Student: How can a binder grip a surface where greasy side chains lie among long, positively charged arginines? That is the problem at this site on the sulfurtransferase TusE, from unclassified Bacteroidota.

The target sequence is: MPTIKIENRVFEVDDEGFLIRPEIWDKEVARLFAKYDGIEEMNDKHWAVINTIRRNFEEKGNAPKIRDLCKATGLRLREIYELFPLGPARGACRVAGLPKTDGCI

The starting minibinder, 83 residues long, is: GHHHHHSPLLRRQIQAIRLEAHLNPKAAIEELEQLYEEYAEEDPDIQRYLRRMLREIRRRLRRQKRRKRRRRRRRRRRRRRQQ

Co-folded model of the target and the binder:
């Protein structure tokens, strides 16, 4: 089982680094995964992106479409990449604790 | 500083999208379409580059779909002949 260690915690992840057990996610897990990606501190815009993604996952079972994410947050995709250097799919969705999803951002 | 065809941010975006294209080409297409719109009336060279990437990824996805359909048809023909 692949794992990653961030500070003093060990997380089970798939081969692309996505959390296998999304139920363990909380804001501290998000901060640790963000730190792993080089995001030292998350601001209100980071959390707006994460909360939008998690709301969509809770309601529909997948990540939002890129256009819908940009519209809901009021951010351009370029701005999402400034916040999450790995992008909306491999960056923000992973930090948001989603499992790897088929066919979505 | 050096002048590049692409800024460091854009270069990172392009690299991330290329990786996504191998794993999830539909998501990569959506990202490129969004970036293409965002660069409208800013930089025609960037828009031209993004359009080329879109064409490449869309062609790759169409080829993958054709290969899957051919495999399904061949399997159906083999099963019918063996009956």

Tutor: The binder begins with two helices against the site. Its first lies across target Y81, while its second covers target I66 and L77 and pairs glutamates with nearby basic residues. All structures and outcomes here are computed predictions rather than measurements, and real binding may differ.

Student: I'll call the best design so far the parent. Assuming a mutant with L35F and E38H were built, would it beat the parent at binding?

Tutor: Probably not; it is predicted to fall far short. In the parent, binder L35 rests on target L77, and binder E38 forms a salt bridge with target R78 and hydrogen bonds to the backbone of both. The mutant has no reliable placement, so crowding and lost charge are both possible causes.

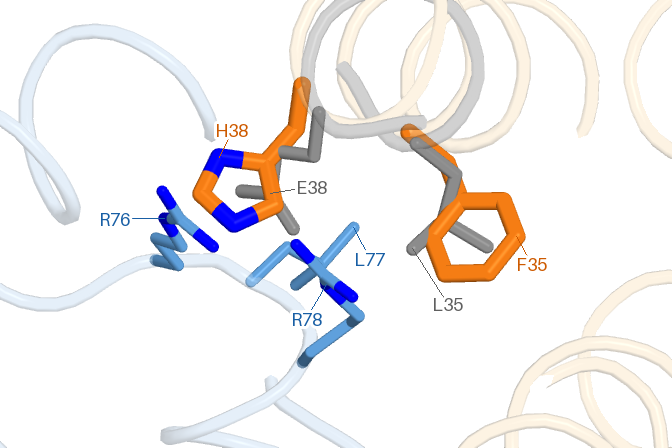
E38H and L35F are overlaid on the parent's pose, with old side chains gray, new ones orange, and target R76, L77 and R78 blue. Each close-up shows one of several predicted models, with close polar atoms joined by dashes; some don't hold up in repeat predictions, and the text doesn't count them.

Student: Assume E20F and Q34V are introduced. Is binding predicted to drop?

Tutor: No, it's predicted to rise. Binder E20 only grazes target A89 and R90, whereas F20 packs against both. Binder V34 keeps target L77 and exchanges I66 and C70 for R67. Either replacement could help by burying nonpolar surface, which arginine's stem also offers. Both carry forward into the new parent.

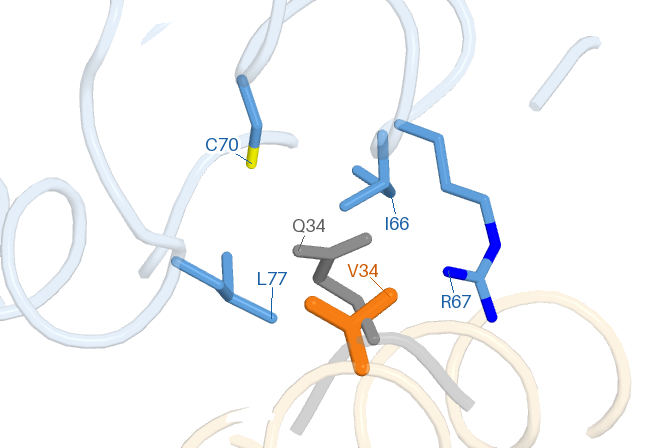
Q34V is shown with target I66, R67, C70 and L77.

Student: Is N24Q with E37D and E42Q an upgrade for binding?

Tutor: No, it's a large predicted downgrade. Binder Q24 gains a hydrogen bond to target T101, and binder D37 still pairs with target R67. But neutral Q42 gives up the salt bridges to target R76 and R78, a plausible cost, and binder L35 loses its packing.

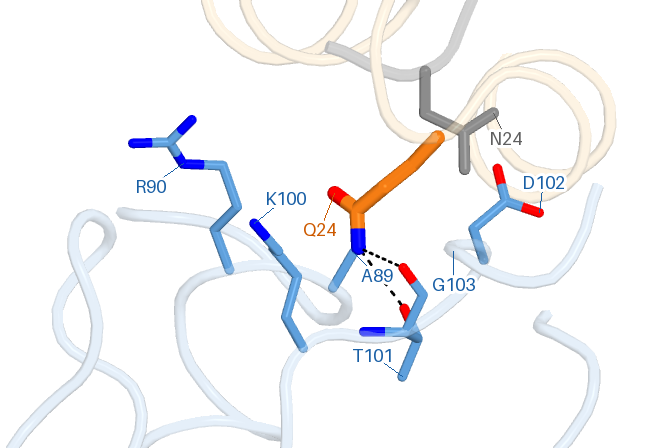
N24Q is shown with target A89, R90 and K100 through G103.

Student: Tell me whether E31W with E38D leaves binding better or worse.

Tutor: Far worse, by prediction, with no dependable bound arrangement. Binder E31 normally nestles among target I66, L77, Y81 and P88, hydrogen bonding to the tyrosine. Tryptophan may be too bulky there, though shortening binder E38 could also contribute.

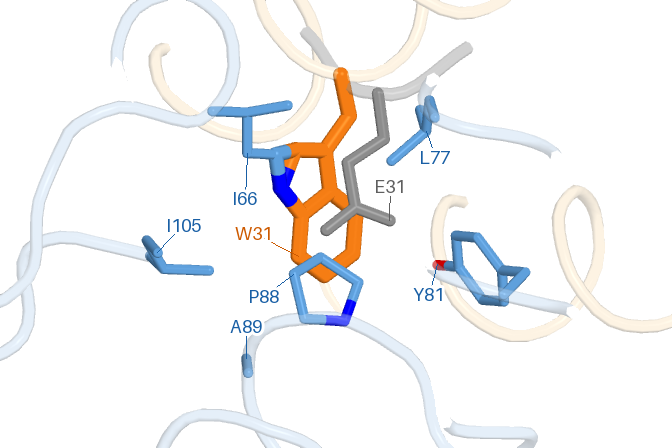
E31W is shown with target I66, L77, Y81, P88, A89 and I105.

Student: Assuming the E30T and E42Q mutant were built, would it beat the parent?

Tutor: Probably not; it is expected to bind much less well. Binder E30 has no stable contact in this parent, while binder E42 bridges target R76 and R78. Removing two acids may weaken attraction to this basic patch, but the mutant's placement is too uncertain to tell.

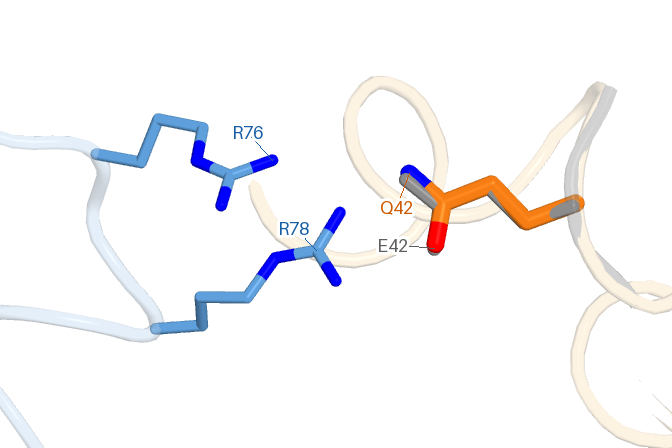
E42Q is overlaid on the parent's pose beside target R76 and R78.

Student: Assume Q13I, A27K and Y39K go in. Is binding predicted to drop?

Tutor: Yes, it's predicted to drop sharply, and the binder sits differently. Its residue 13 loses a hydrogen bond to the target R78 backbone, and residue 27 leaves target I105 to pair with target E16. Binder K39 loses the tyrosine's packing against target R78, perhaps because like charges repel.

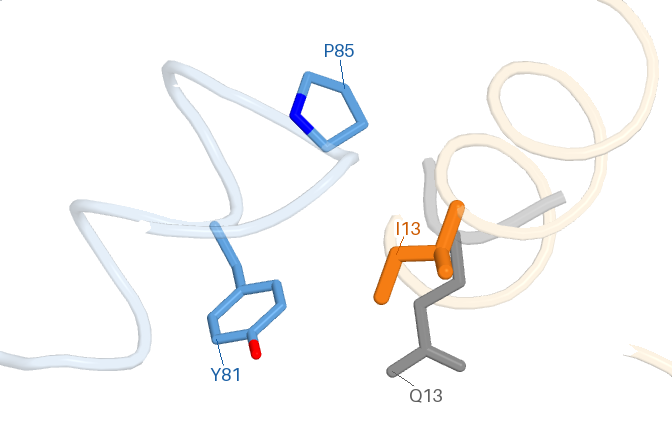
Q13I is shown near target Y81 and P85, with the parent overlaid on the mutant's pose.

Student: Are F20A, E37R and Y39K together an upgrade?

Tutor: No, they're a steep predicted downgrade, without a trustworthy pose. Alanine removes the ring lying on target A89 and R90. The other replacements put positive charges where the parent has a salt bridge to target R67 and a ring against target R78. Any of these could hurt.

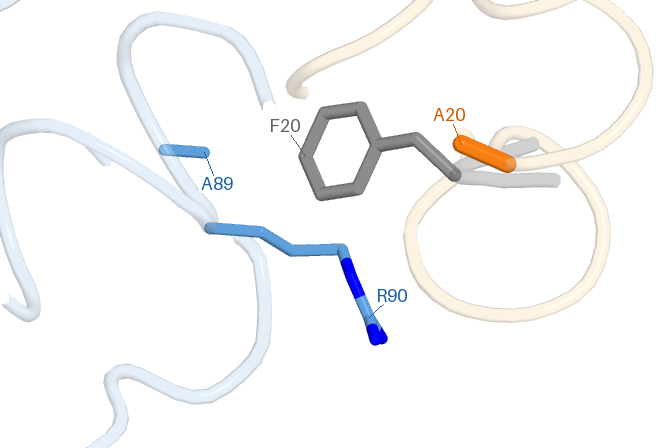
F20A is shown with target A89 and R90.

Student: Tell me whether N24H, E33Q and E42Q leave binding better or worse.

Tutor: Worse, in the prediction. Binder H24 gains a hydrogen bond to target E16, and residue 33 only brushes target R67 either way. Binder Q42 again lacks both salt bridges. Its recurrence in weaker mutants suggests that the charge matters, although it never changes alone.

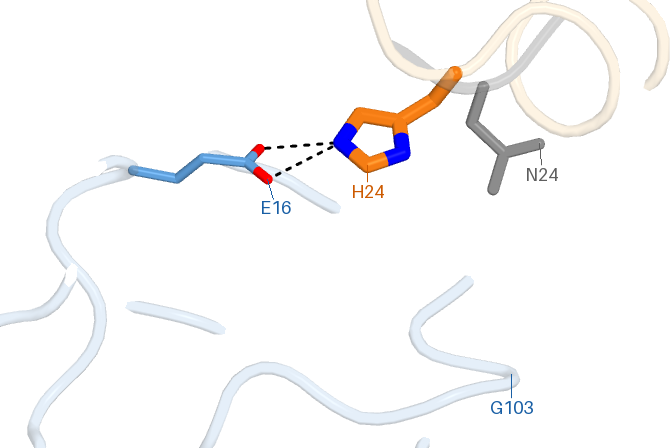
N24H is shown with target E16 and G103.

Student: Assuming a binder with I17L, F20R and R76A were built, would it beat the parent?

Tutor: Probably not; its predicted binding falls short. Binder L17 loses contact with target Y81, and binder R20 leaves target A89 and R90 to hydrogen bond to the target I105 backbone. The lost packing may outweigh that bond. The binder's own residue 76, in its third helix, has no lasting contact in either form.

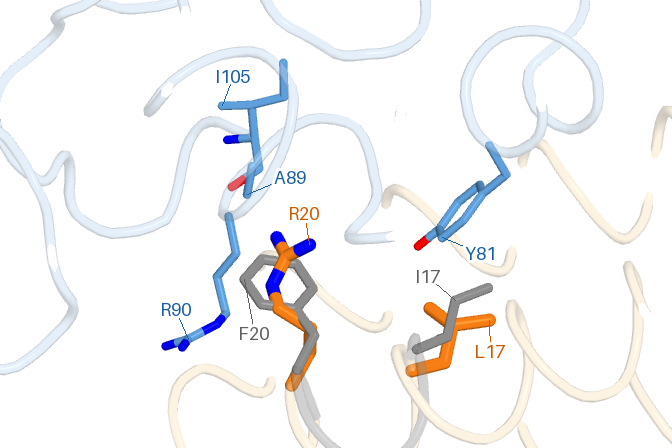
F20R and I17L are shown with target Y81, A89, R90 and I105.

Student: Assume A16V, L19F and F20Y are introduced. Is binding predicted to drop?

Tutor: No, it's predicted to stay level. Binder V16 reaches target L86, binder F19 settles on target R90, and binder Y20 preserves the ring contacts. Binder I17 and L35 lose some packing, however, so gains and losses may cancel.

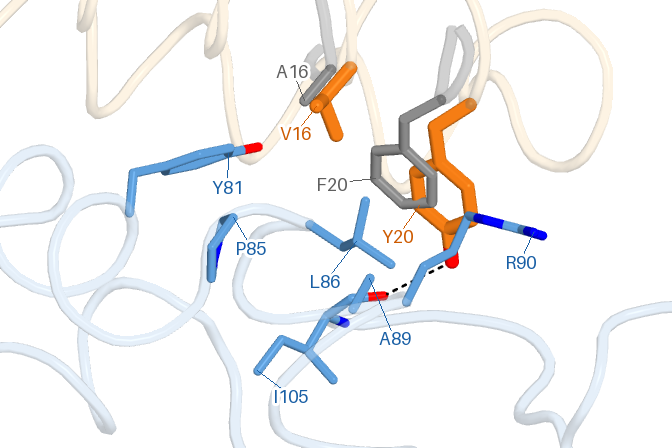
F20Y and A16V are shown with target Y81, P85, L86, A89, R90 and I105.

Student: Is Q13T with E37Q an upgrade?

Tutor: No, it's a predicted sideways move. Binder T13 still touches target Y81 but loses the hydrogen bond to target R78, and binder Q37 gives up the salt bridge to target R67. Apparently neither polar link is essential.

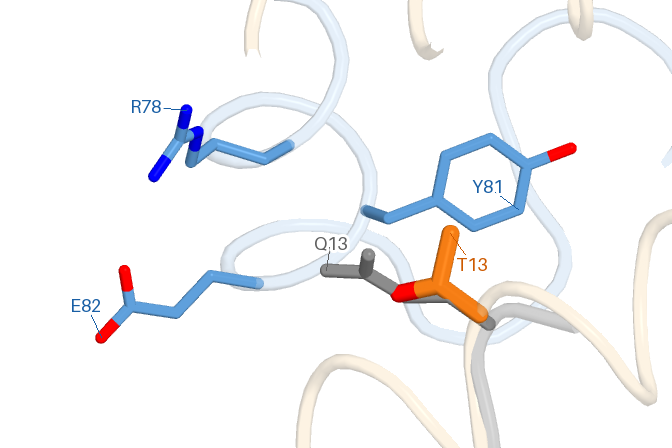
Q13T is shown with target R78, Y81 and E82.

Student: Tell me whether Q13L with A27V leaves binding better or worse.

Tutor: Worse, as modelled. Binder L13 keeps target Y81 but lets go of R78, while residue 27 stays on target I105. Threonine at 13 loses the same contacts without evident harm, so a likelier explanation is that binder E38 also loses its salt bridge and one hydrogen bond to target R78.

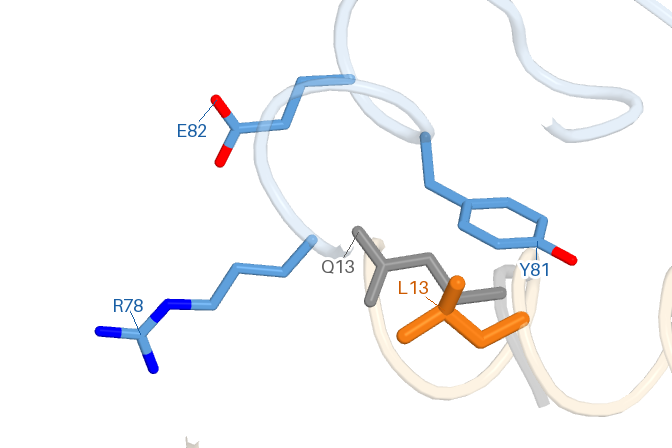
Q13L is shown with target R78, Y81 and E82.

Student: Assuming the E30I and V34R mutant were built, would it beat the parent?

Tutor: Probably not; it is predicted to fall far behind, with no convincing fit. Binder E30 has no firm contact to lose, but binder V34 lies against target R67 and L77. An arginine there could bring both crowding and repulsion.

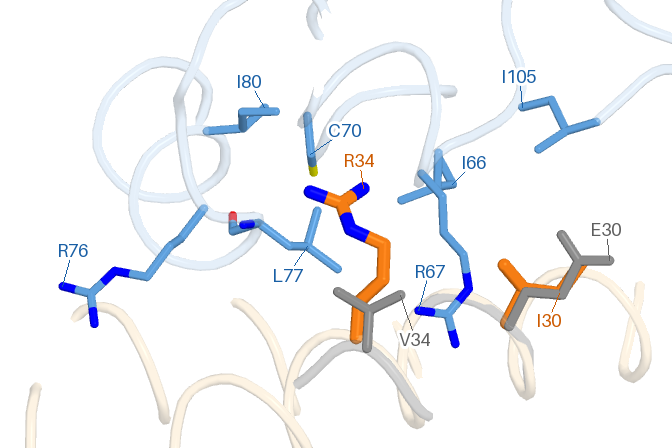
V34R and E30I are overlaid on the parent's pose near target I66, R67, C70 and L77.

Student: Assume A16I, F20I and E38D go in. Is binding predicted to drop?

Tutor: No, it's predicted to hold level. Binder I16 adds contact with target L86, while binder I20 scarcely reaches target A89 and R90. Binder D38 forms salt bridges with target R76 and R78. The shorter acid can evidently serve here, which casts more suspicion on E31W in the earlier pairing.

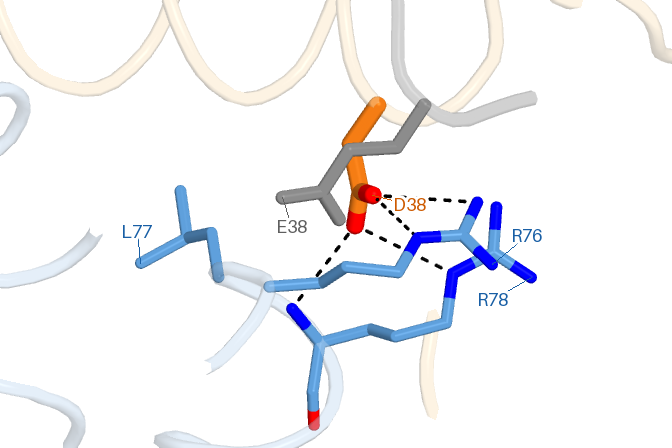
E38D is shown with target R76, L77 and R78.

Student: Is L19I with L23Q an upgrade?

Tutor: No, predicted binding moves sideways. Binder I19 packs more closely on target R90, and residue 23 only skims target E16 and R90 before and after. These positions seem peripheral.

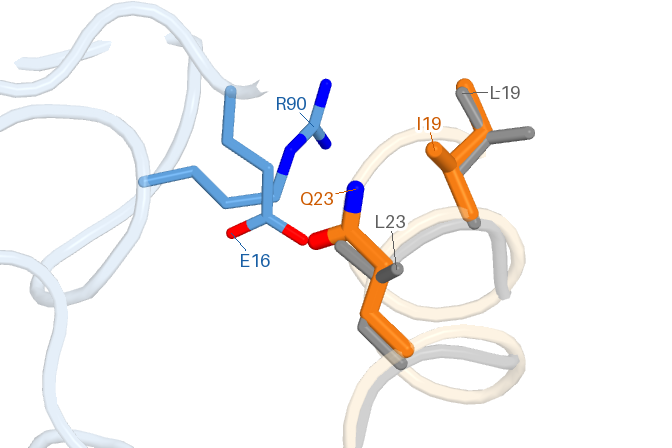
L23Q and L19I are shown with target E16 and R90.

Student: Tell me whether Q13I, A16Q and Y39F leave binding better or worse.

Tutor: Better, by prediction, and this mutant becomes the parent. Binder Q16 keeps alanine's contact with target Y81, reaches target L86 and hydrogen bonds to target R90. Binder I13 loses its hydrogen bond but stays against target R78 and Y81, and binder F39 keeps a ring on that arginine. The added reach at 16 is an appealing explanation, though nothing isolates it.

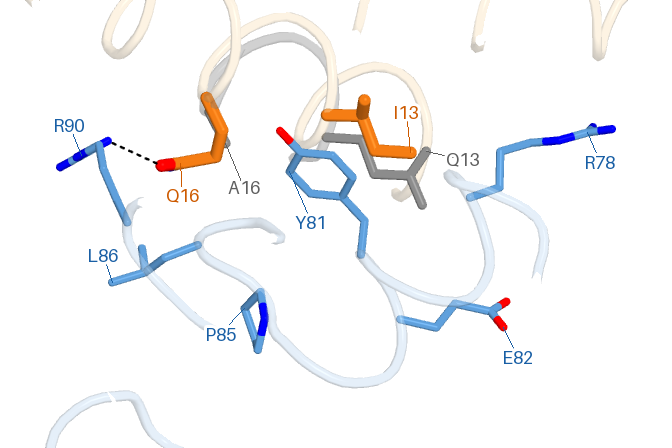
A16Q and Q13I are shown with target R78, Y81, E82, P85, L86 and R90.

Student: Assuming the L19F and F39W mutant were built, would it beat this new parent?

Tutor: Probably not; it is expected to bind less well. Binder F19 gains packing against target R90, and binder W39 lies on target R78 as phenylalanine does. These contacts don't explain the decline.

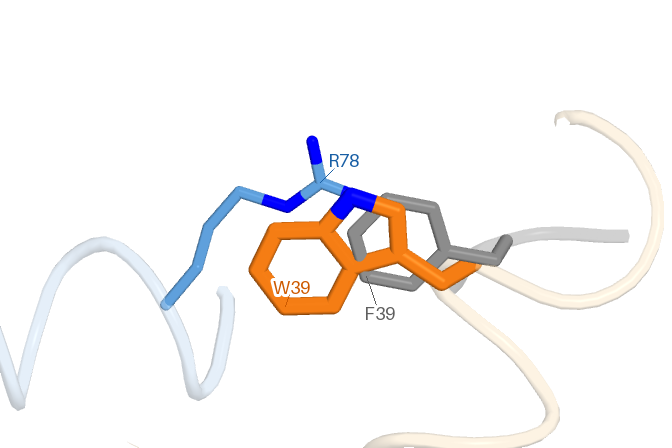
F39W is shown with target R78.

Student: Assume I14V and F39Y are introduced. Is binding predicted to drop?

Tutor: No, it's predicted to stay about even. Binder residue 14 has no persistent target contact either way, and binder Y39 still covers target R78, suggesting that the hydroxyl matters little. Binder E42 loses its bridge to that arginine without apparent cost here.

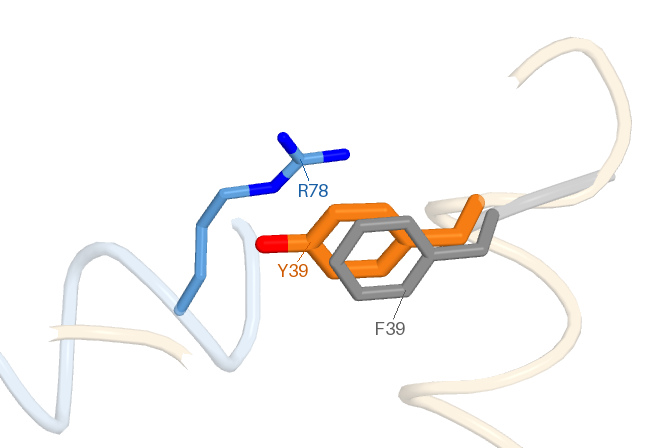
F39Y is shown with target R78.

Student: Are H2Y, H5Y and R75G together an upgrade?

Tutor: No, they're a predicted sideways move. Binder positions 2 and 5 lie in the opening loop and 75 in the third helix. None engages the target steadily before or after, which probably explains the indifference.

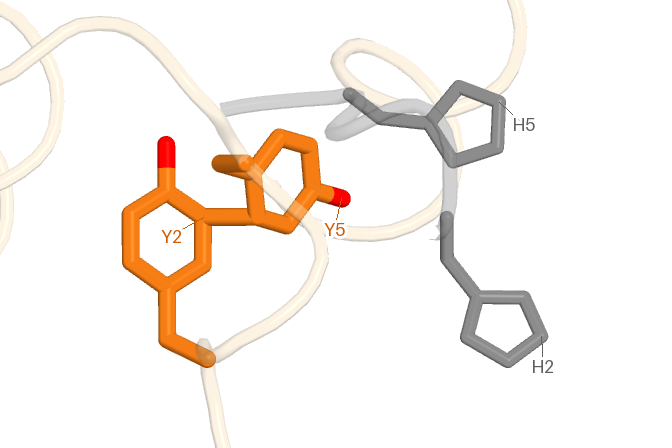
H2Y and H5Y are shown with the parent overlaid on the mutant's pose and no target residue near enough to draw.

Student: Which design is best overall?

Tutor: The one carrying Q13I, A16Q, E20F, Q34V and Y39F. It is predicted to bind far better than the starting design, and its interface is modelled with confidence.

Its sequence is: GHHHHHSPLLRRIIQQIRLFAHLNPKAAIEELEVLYEEFAEEDPDIQRYLRRMLREIRRRLRRQKRRKRRRRRRRRRRRRRQQ

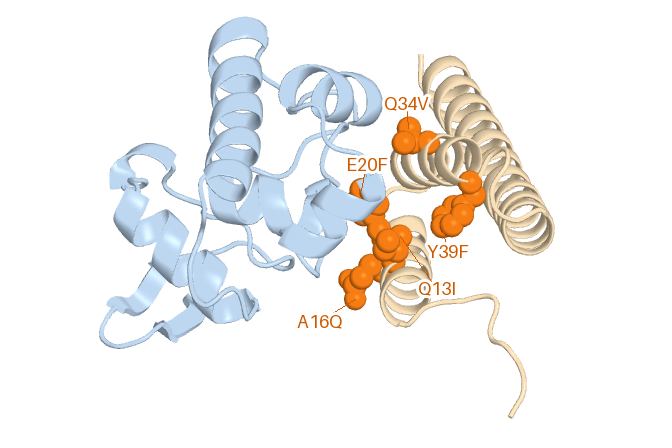
The whole final complex is shown with the target pale blue, the binder pale orange, and side chains that differ from the start as orange spheres.

Student: So what does this target want from a binder?

Tutor: On the binder's first helix, the predictions favor isoleucine at 13 together with glutamine at 16, both packed around target Y81, with the glutamine reaching target R90. They also favor a ring at 20 over target A89 and R90, although isoleucine is tolerated alongside other replacements.

On the second helix, they favor glutamate at 31 to hydrogen bond with target Y81, a compact nonpolar residue at 34 against target L77, and phenylalanine or tyrosine at 39 against target R78. Acids at binder 38 and in the following loop at 42 complement the target's R76 and R78 patch.

The predictions disfavor mutants that put positive charge at binder 20, 34 or 39, remove the acid at 38 or 42, or bring in tryptophan at 31 or 39 or phenylalanine at 35. Because the replacements come in groups, each preference is an inference. Together they suggest meeting this target's arginines in two ways, with acids for their charged tips and nonpolar side chains along their stems.